# Changing an antibody Fv against a halobacterial RidA family protein

The target was a RidA family protein from Halobacteria.

Target sequence: MEKIILGPGMGELEDGTDPAMSIGVATERASGIDVSLSGLIYPDGNTIEQAKSIFEIIEEVIADDLNGDFADITLLRLYIRDDVFTTELRQDLHELRHDLFEYPDFPAATMVGVSQLVHEDATIEIEVEALIPEEEWDKTIITPED

Starting Fv, with VH and VL each numbered sequentially: VH: QVQLQESGPGLVAPSQSLSITCTVSGFSLSEYNLNWVRQPPGKGLEWLGMITFIGLTSYNSALKSRLSISKDNSKSQVFLKMNSLHTDDTARYYCARPIGSNKHYWGQGTTLTVSS VL: DIVLTQSPASLSASVGETVTITCRASGNILKILAWYQQKQGKSPQLLVYSASNLEDGVPSRFSGSGSGTQYSLKINSLQPEDFGSYYCQHYSFRYSTFGGGTKLEIK

A model of the two together, with the target as the first chain:
């Protein structure tokens, strides 16, 4: 079983200390390539604007870097700061996901409110799991040094 | 007090490469994204690309093959590199901190002239 | 890629008039749209973000509106300092683009 570290570590600390986590991890399984992405934030704009940019980053990693497809996503976890978690936002997030995923192939999803996120300007964080079929996988795309 | 300042070569010959530096102060590049935008003389604004606080990059698709954005968090610097310059690349080049509910900031820009 | 079509390309108006500039997107941009003012020789200045939110310090005579693919910037009771160029922008990690601009001139 081969484990591949996806992307550089999360941002260099100001004192030069190496970060303690990866953008994601890919593991070969009998059923395909199991991908786990770290929760992503995008601390610019309002919550729906952040969400759209986060999904664009996810698409780049899954589709462009790993040669997968949004249909390969199996689970989404959405962590929303309590002070912005309204009925209107839930509706906007549903609309955004319908633009991104094809009915009826939506991933499983969890959407929860939280008291805070690690960045004061982040109001949503999105975590992804995917299973990429082996015939779509391209192992030459991602290394930490690249 | 947030500041962004671009510095570059001013004049470059066609087919050469460009390197422009954005030096920032008043905020950390480990926490905020940064964008590059250019404006040819008498024309509109054109987005070139961006680098996220965690180092992911995105580029204008029409220019992607010639562009590279990188940064050095410890020096508070973001770098724009462009290869294979044409006279059409003559413009004022800006770095900018993002748009939205956070406060936005633009540098004053630096002029690049591409001419023999 | 999202394309923004801004109209009109130029506009002449008198002080005290009300003008409207429009920005049409090639697809739904979910109100992720900003408006900038640029005076000659200066950097662009943000007026409106998220389609309708005024940036701090921008006069209330400016207002943004719209949804889906259709957006507008309205300037009530024009002042001498309002003449210049105006740009709309859609802004996201992958799809950031500007409209072609509108030059607002004194009649």
């Amino acid at each position: 079983m081969e484990k591949i570290i996806l992307g550089p570590g999360m941002g260099e600390l100001e004192d030069g200390t190496d970060p303690a986590m990866s953008i994601g991890v890919a593991t070969e399984r009998a059923s395909g390539i199991d991908v786990s992405l770290s929760g992503l934030i995008y601390p610019d704009g309002n919550t729906i604007e952040q969400a759209k940019s986060i999904f664009e980053i996810i698409e780049e990693v899954i589709a462009d870097d790993l040669n997968g497809d949004f249909a390969d996503i199996t689970l989404l976890r959405l962590y929303i700061r309590d002070d912005v978690f309204t009925t209107e936002l839930r509706q906007d997030l549903h609309e955004l996901r319908h633009d991104l995923f094809e009915y009826p192939d939506f991933p499983a999803a969890t959407m929860v409110g939280v008291s805070q996120l690690v960045h004061e300007d982040a109001t949503i964080e999105i975590e992804v799991e995917a299973l990429i079929p082996e015939e779509e996988w391209d192992k030459t795309i991602i290394t930490p040094e690249d | 007090q947030v500041q962004l300042q671009e510095s570059g070569p001013g004049l470059v010959a066609p087919s050469q490469s460009l390197s422009i530096t954005c030096t920032v102060s008043g905020f950390s590049l480990s926490e905020y994204n940064l964008n590059w935008v250019r404006q040819p003389p008498g024309k509109g604004l054109e987005w070139l690309g961006m680098i996220t606080f965690i180092g992911l990059t995105s580029y204008n698709s029409a220019l992607k093959s010639r562009l590279s954005i990188s940064k050095d968090n410890s020096k508070s610097q973001v770098f724009l590199k462009m290869n294979s310059l044409h006279t059409d690349d003559t413009a004022r080049y800006y770095c900018a901190r993002p748009i939205g509910s956070n406060k936005h900031y633009w540098g004053q820009g630096t002029t690049l002239t591409v001419s023999s | 890629d999202i394309v923004l079509t801004q109209s009109p390309a130029s506009l002449s108006a008198s002080v005290g008039e009300t003008v409207t500039i429009t920005c049409r997107a090639s697809g739904n941009i979910l109100k992720i749209l900003a408006w900038y003012q640029q005076k000659q020789g200066k950097s662009p200045q943000l007026l409106v973000y998220s389609a309708s939110n005024l940036e701090d310090g921008v006069p209330s005579r400016f207002s943004g509106s719209g949804s889906g693919t259709q957006y507008s910037l309205k300037i009530n009771s024009l002042q001498p300092e309002d003449f210049g160029s105006y740009y709309c922008q859609h802004y996201s990690f992958r799809y950031s683009t500007f409209g072609g601009g509108t030059k607002l001139e004194i009649k």

All structures and binding effects described here were predicted by computation, and none was measured.

## Step 1: VH T52F/L56D

The double change VH T52F/L56D was predicted to diminish binding greatly, so the starting design remained the current lead. In CDR-H2, Thr52 had grazed target Tyr42, and Leu56 had rested against target Ile57. The variant could not be placed reliably on the target. A bulky ring at 52 may have crowded the interface, or a carboxylate at 56 may have suited its nonpolar neighbor poorly.

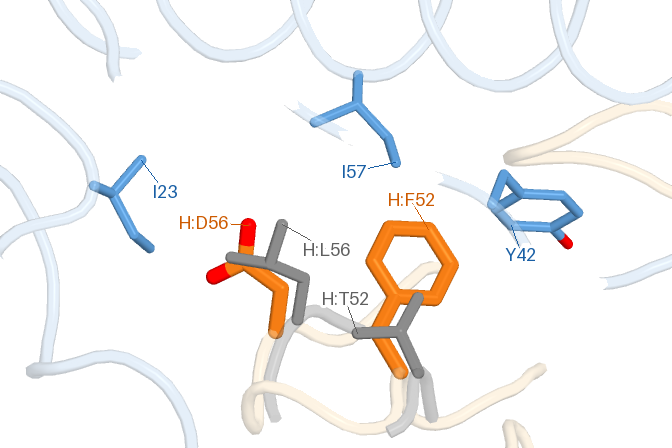
VH T52F/L56D laid onto the earlier pose near target Ile23, Tyr42 and Ile57, with old side chains gray, new ones orange and target residues blue. Dashes in these pictures mark polar contacts in a single prediction; some don't hold up in repeat predictions, and the text doesn't count them.

## Step 2: VH P98M and VL F93Y

With VH P98M and VL F93Y, computed binding went up, and this variant became the current lead. VL Phe93 in CDR-L3 had lain against target Tyr42, Ser53, Glu56 and Ile57, its backbone hydrogen bonding to Ser53 and Glu56. Tyrosine kept all of this and added packing and a hydrogen bond to target Glu60. In CDR-H3, Met98 only brushed target Asp44, against which proline had packed. A new hydroxyl within reach of a carboxylate seemed the likelier source of the gain, although neither change was tested alone.

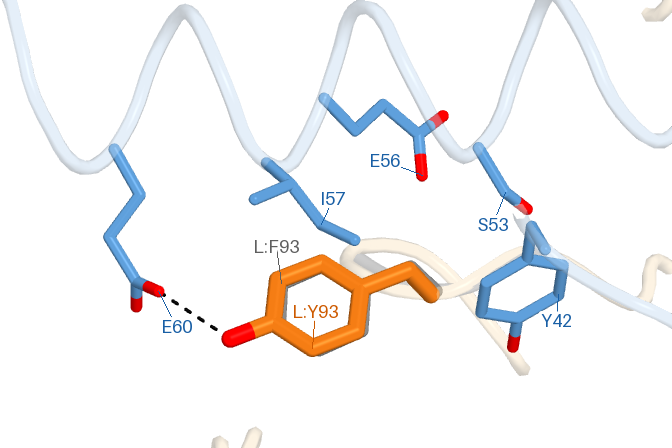
VL F93Y with target Tyr42, Ser53, Glu56, Ile57 and Glu60.

## Step 3: VH M98L and VL Y93F

The modelled interaction got weaker with VH M98L and VL Y93F, and neither was kept. VH Leu98, like methionine, hardly reached target Asp44. Returning VL 93 to phenylalanine removed the contacts with target Glu60, and elsewhere VH Ile54 parted from target Met10. This supported a role for the tyrosine hydroxyl without excluding an effect at VH 98.

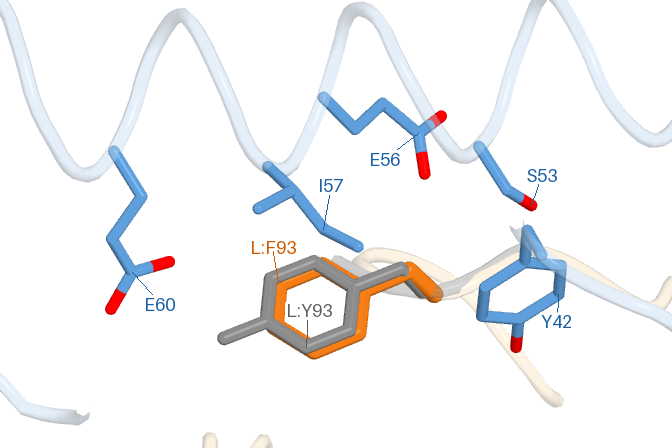
VL Y93F beside target Tyr42, Ser53, Glu56, Ile57 and Glu60.

## Step 4: VL L30A/Y91L

VL L30A/Y91L was predicted to destabilize the complex severely and was discarded. Leu30 in CDR-L1 had leaned on target Lys52, while Tyr91 in CDR-L3 had both packed against and hydrogen bonded to target Glu49. No dependable model of the variant complex emerged. Alanine offers less surface to the lysine's long chain, and a leucine side chain cannot donate a hydrogen bond, so either change could have been costly.

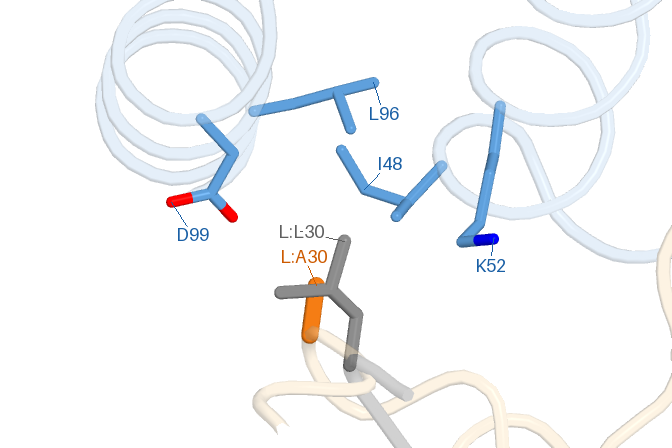
VL L30A near target Ile48, Lys52, Leu96 and Asp99.

## Step 5: VH S28L and VL S92G

Combining VH S28L with VL S92G sent computed binding sharply down, leaving the current lead in place. In CDR-H1, Leu28 packed against target Glu14, which serine had only skimmed, and the backbone of VH Leu29 gained a hydrogen bond to it. In CDR-L3, however, glycine lost the hydrogen bond from Ser92 to target Glu56. VH Leu56 also came away from target Pro8, Ile23 and Ile57. Glycine may have loosened its loop, or the new VH contacts may have tilted the Fv.

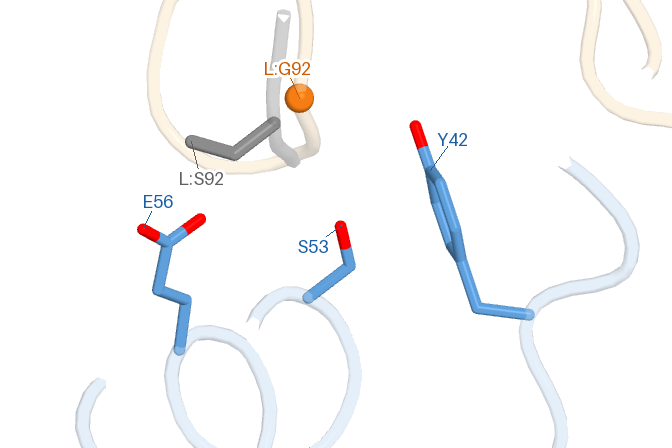
VL S92G with target Tyr42, Ser53 and Glu56.

## Step 6: VH F53W and VL E55A

The variant carrying VH F53W and VL E55A was far inferior by the score and was set aside. In CDR-H2, Trp53 kept phenylalanine's packing against target Ile41 and Pro43 and added a hydrogen bond to the Ile41 backbone. VL 55 in CDR-L2 had no consistent target contact before or after. VL Tyr95 lost its packing against target Glu56, but other contacts appeared, including a hydrogen bond from VH Asn33 to target Tyr42. The contacts did not explain so large a drop.

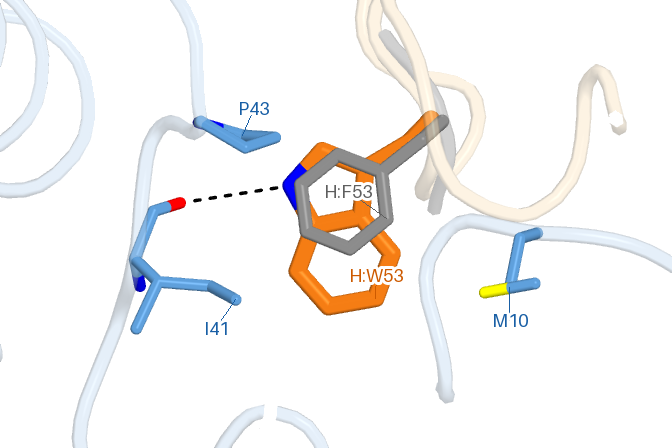
VH F53W near target Met10, Ile41 and Pro43.

## Step 7: VL I32Q/Y93W

VL I32Q/Y93W made the modelled interaction much weaker, and the current lead stood. Ile32 in CDR-L1 had packed against target Glu49 and Lys52, and Tyr93 had spanned target Tyr42 and the helix from Ser53 to Glu60. The variant's position on the target was uncertain. Flexible, polar glutamine may have replaced isoleucine's packing poorly, while tryptophan lacked the hydroxyl and may have been too large.

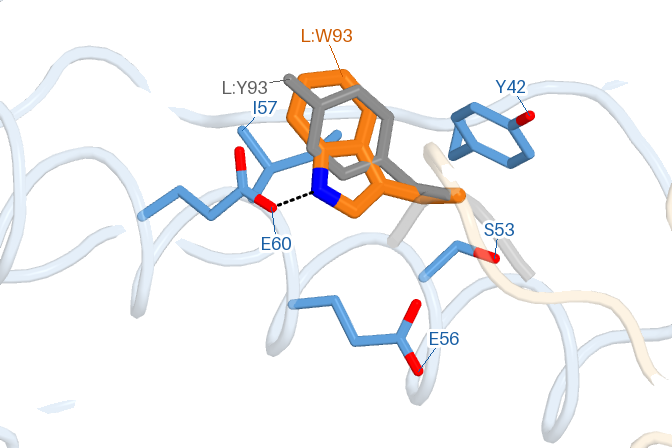
VL Y93W among target Tyr42, Ser53, Glu56, Ile57 and Glu60.

## Step 8: VL S50W/Y95W

Computed binding went down with VL S50W/Y95W, which was not carried forward. Ser50 in CDR-L2 had hydrogen bonded to target Asn46 and Glu49, whereas tryptophan merely lay against them. In CDR-L3, Trp95 packed against target Glu56 as tyrosine had. VH Leu56 also lost contact with target Pro8 and Ile23. The polar pair facing VL 50 plausibly favored a small hydroxyl over a broad ring.

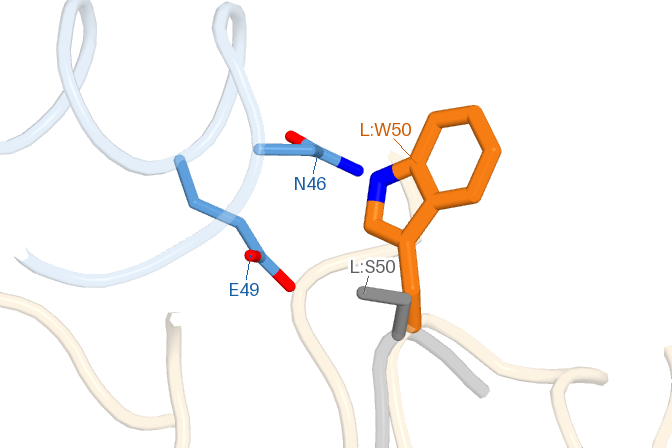
VL S50W beside target Asn46 and Glu49.

## Step 9: VH F53L/I54T

VH F53L/I54T left predicted binding about the same, so the current lead was retained. In CDR-H2, Leu53 covered target Ile41 and Pro43 as phenylalanine had, suggesting that this nonpolar patch did not require an aromatic partner. VH Thr54 traded isoleucine's packing against target Met10 for glancing contact with Gly9, Met10 and Gly11, apparently at little cost.

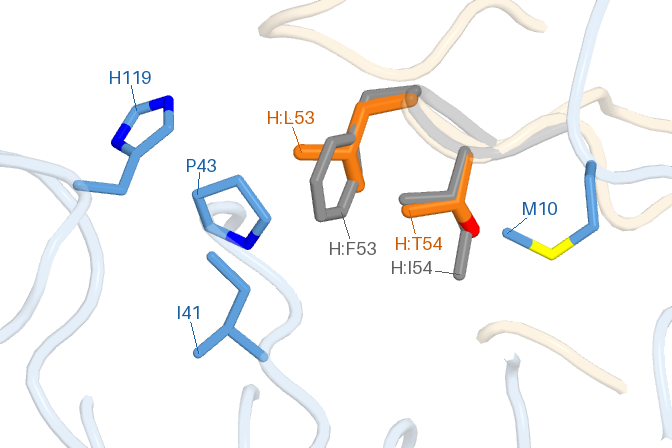
VH F53L/I54T with target Met10, Ile41, Pro43 and His119.

## Step 10: VH N33E and VL S92H

Together, VH N33E and VL S92H were predicted to diminish binding drastically, and both were dropped. Asn33 in CDR-H1 had packed against target Tyr42 and hydrogen bonded to Asp44, while VL Ser92 had bonded to target Glu56. Without a trustworthy structure for the variant, the cause could only be inferred. VH Glu33 may have been repelled by target Asp44, and histidine may not have fitted the space serine occupied.

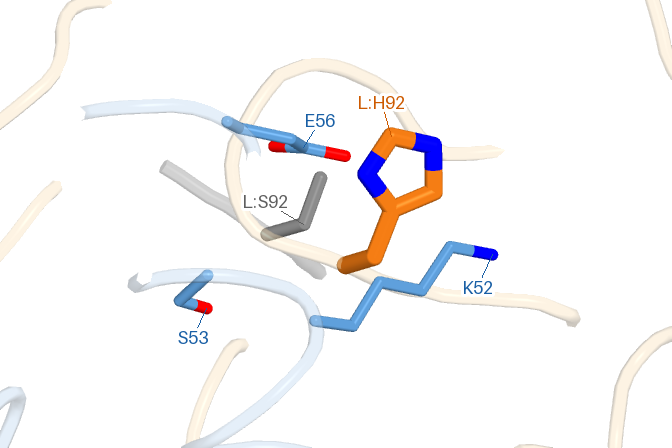
VL S92H near target Lys52, Ser53 and Glu56.

## Step 11: VH Y32R/F53H

VH Y32R/F53H was predicted to boost binding, and both changes entered the current lead. Tyr32 in CDR-H1 had packed against target His119 and Asp121 and hydrogen bonded to the latter. Arginine replaced these contacts with a salt bridge to Asp121, while VH His53 preserved the packing against target Ile41 and Pro43. In addition, VH Asn33 gained packing against target Asp44, and VL Tyr95 gained a hydrogen bond to target Glu59. A positive charge facing this acidic surface offered a reasonable explanation, although histidine's share could not be separated.

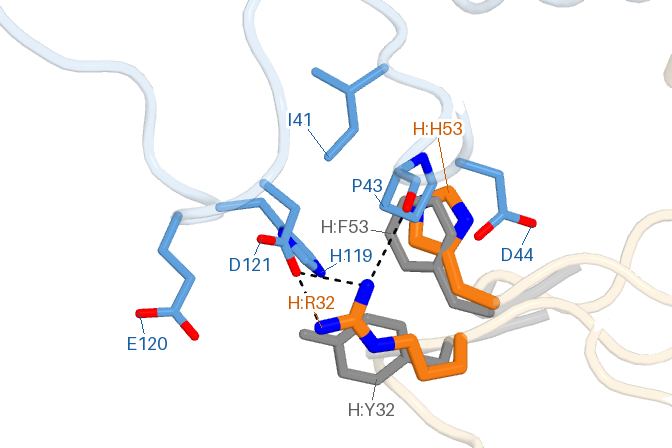
VH Y32R/F53H with target Ile41, Pro43, Asp44, His119, Glu120 and Asp121.

## Step 12: VH I99A/S101G

The modelled interaction was essentially unchanged by VH I99A/S101G, which did not displace the current lead. In CDR-H3, Ile99 had packed against target Asp44, whereas alanine only grazed Asp44 and Gly45. Glycine at VH 101 gave up serine's marginal contact with target Gly45. These two side chains therefore seemed to contribute little.

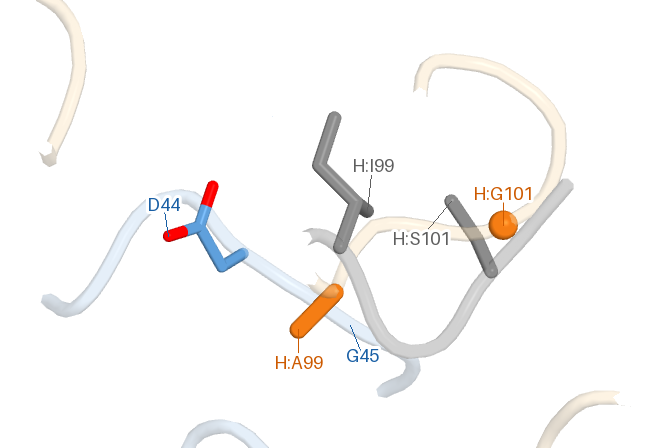
VH I99A/S101G beside target Asp44 and Gly45.

## Step 13: VH N33L/I99A

Computed binding held roughly steady with VH N33L/I99A, and the pair was not adopted. VH Leu33 still packed against target Tyr42 and Asp44 but lacked asparagine's hydrogen bond, and VH Ala99 no longer contacted Asp44. Elsewhere, VH Gly100 formed a main-chain hydrogen bond with target Gly45, and VH Ile54 left target Ile23. The bond to Asp44 was apparently dispensable or compensated, so its loss alone was unlikely to explain step 10.

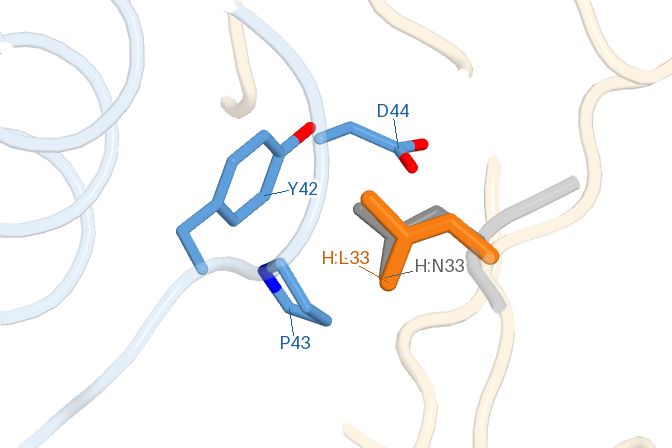
VH N33L near target Tyr42, Pro43 and Asp44.

## Step 14: VH S101A and VL I32Q

Pairing VH S101A with VL I32Q was predicted to destabilize the complex greatly, and the current lead was kept. VH Ser101 had scarcely reached target Gly45, whereas VL Ile32 had packed against target Glu49 and Lys52. The variant had no well-defined binding position. Because VH 101 had tolerated glycine, and both variants containing VL I32Q had fared badly, glutamine was the stronger suspect, though it was never tried alone.

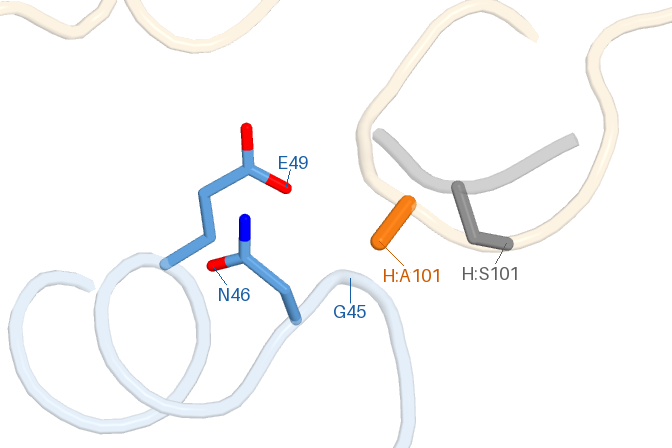
VH S101A with target Gly45, Asn46 and Glu49.

## Step 15: VL R94Y/Y95A

With VL R94Y/Y95A, the modelled interaction got far weaker, and the changes were rejected. Arg94 in CDR-L3 had formed salt bridges with target Glu59 and Asp64. Tyrosine kept the backbone hydrogen bond to target Glu56 and the packing against Glu56 and Glu60, and it bonded to both their backbones, but it could not supply the charge. VL Ala95 lost tyrosine's packing against target Glu56 and its hydrogen bond to Glu59, and VH Asn33 lost its packing against target Asp44. The new neutral contacts probably could not offset these combined losses.

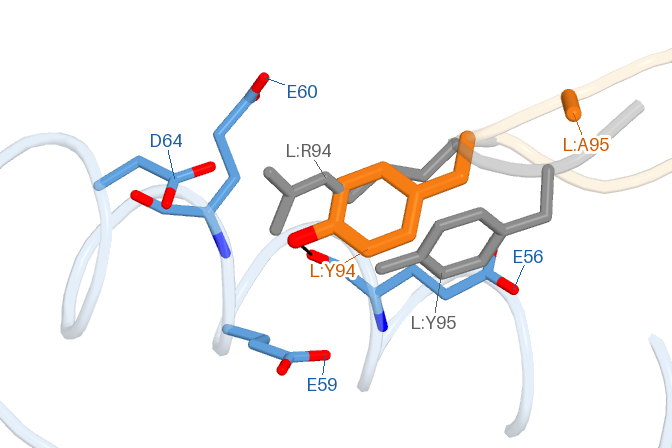
VL R94Y/Y95A beside target Glu56, Glu59, Glu60 and Asp64.

## The design with VH Y32R/F53H/P98M and VL F93Y

The best design overall was the lead from step 11, which also carried the changes from step 2. It was superior to the starting Fv by the score, and its interface was predicted with confidence.

Final sequence: VH: QVQLQESGPGLVAPSQSLSITCTVSGFSLSERNLNWVRQPPGKGLEWLGMITHIGLTSYNSALKSRLSISKDNSKSQVFLKMNSLHTDDTARYYCARMIGSNKHYWGQGTTLTVSS VL: DIVLTQSPASLSASVGETVTITCRASGNILKILAWYQQKQGKSPQLLVYSASNLEDGVPSRFSGSGSGTQYSLKINSLQPEDFGSYYCQHYSYRYSTFGGGTKLEIK

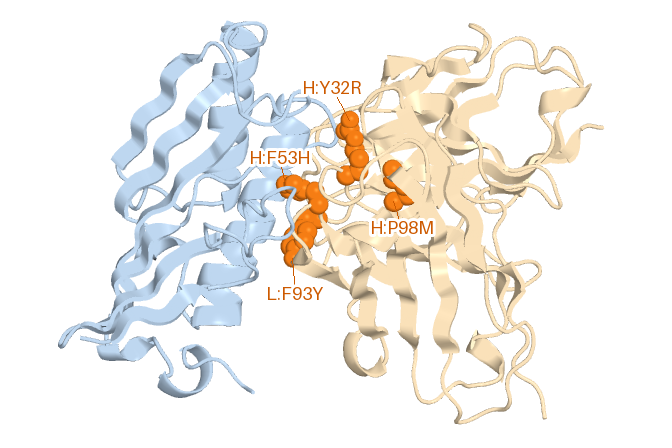
The whole final complex, with the target pale blue, the Fv pale orange and the side chains of VH Y32R/F53H/P98M and VL F93Y as orange spheres.

## What the predictions favored

The predictions favored hydrogen bond donors and well-placed positive charges against this acidic site, although the paired changes left each residue's role an inference. CDR-L3 appeared to carry much of the interface, along the target helix from Glu49 to Asp64. VL Tyr91, Ser92, Tyr93 and Tyr95 offered hydroxyls to target Glu49, Glu56, Glu60 and Glu59, respectively, and VL Arg94 paired with Glu59 and Asp64. Nearby, the preferred designs kept aliphatic side chains at VL 30 and 32 and a small polar one at VL 50.

On the VH side, the best prediction had Arg32 facing target Asp121 and nonpolar Leu56 against target Pro8, Ile23 and Ile57. VH 53 accepted phenylalanine, leucine or histidine over target Ile41 and Pro43, and VH 33 accepted asparagine or leucine. Smaller side chains were tolerated at VH 54, 99 and 101.

The predictions argued against acidic residues at VH 33 or 56, glutamine at VL 32, and stripping CDR-L3 of its hydroxyls or charge. Bulk was no substitute for matching chemistry, as every variant that introduced tryptophan had weaker computed binding.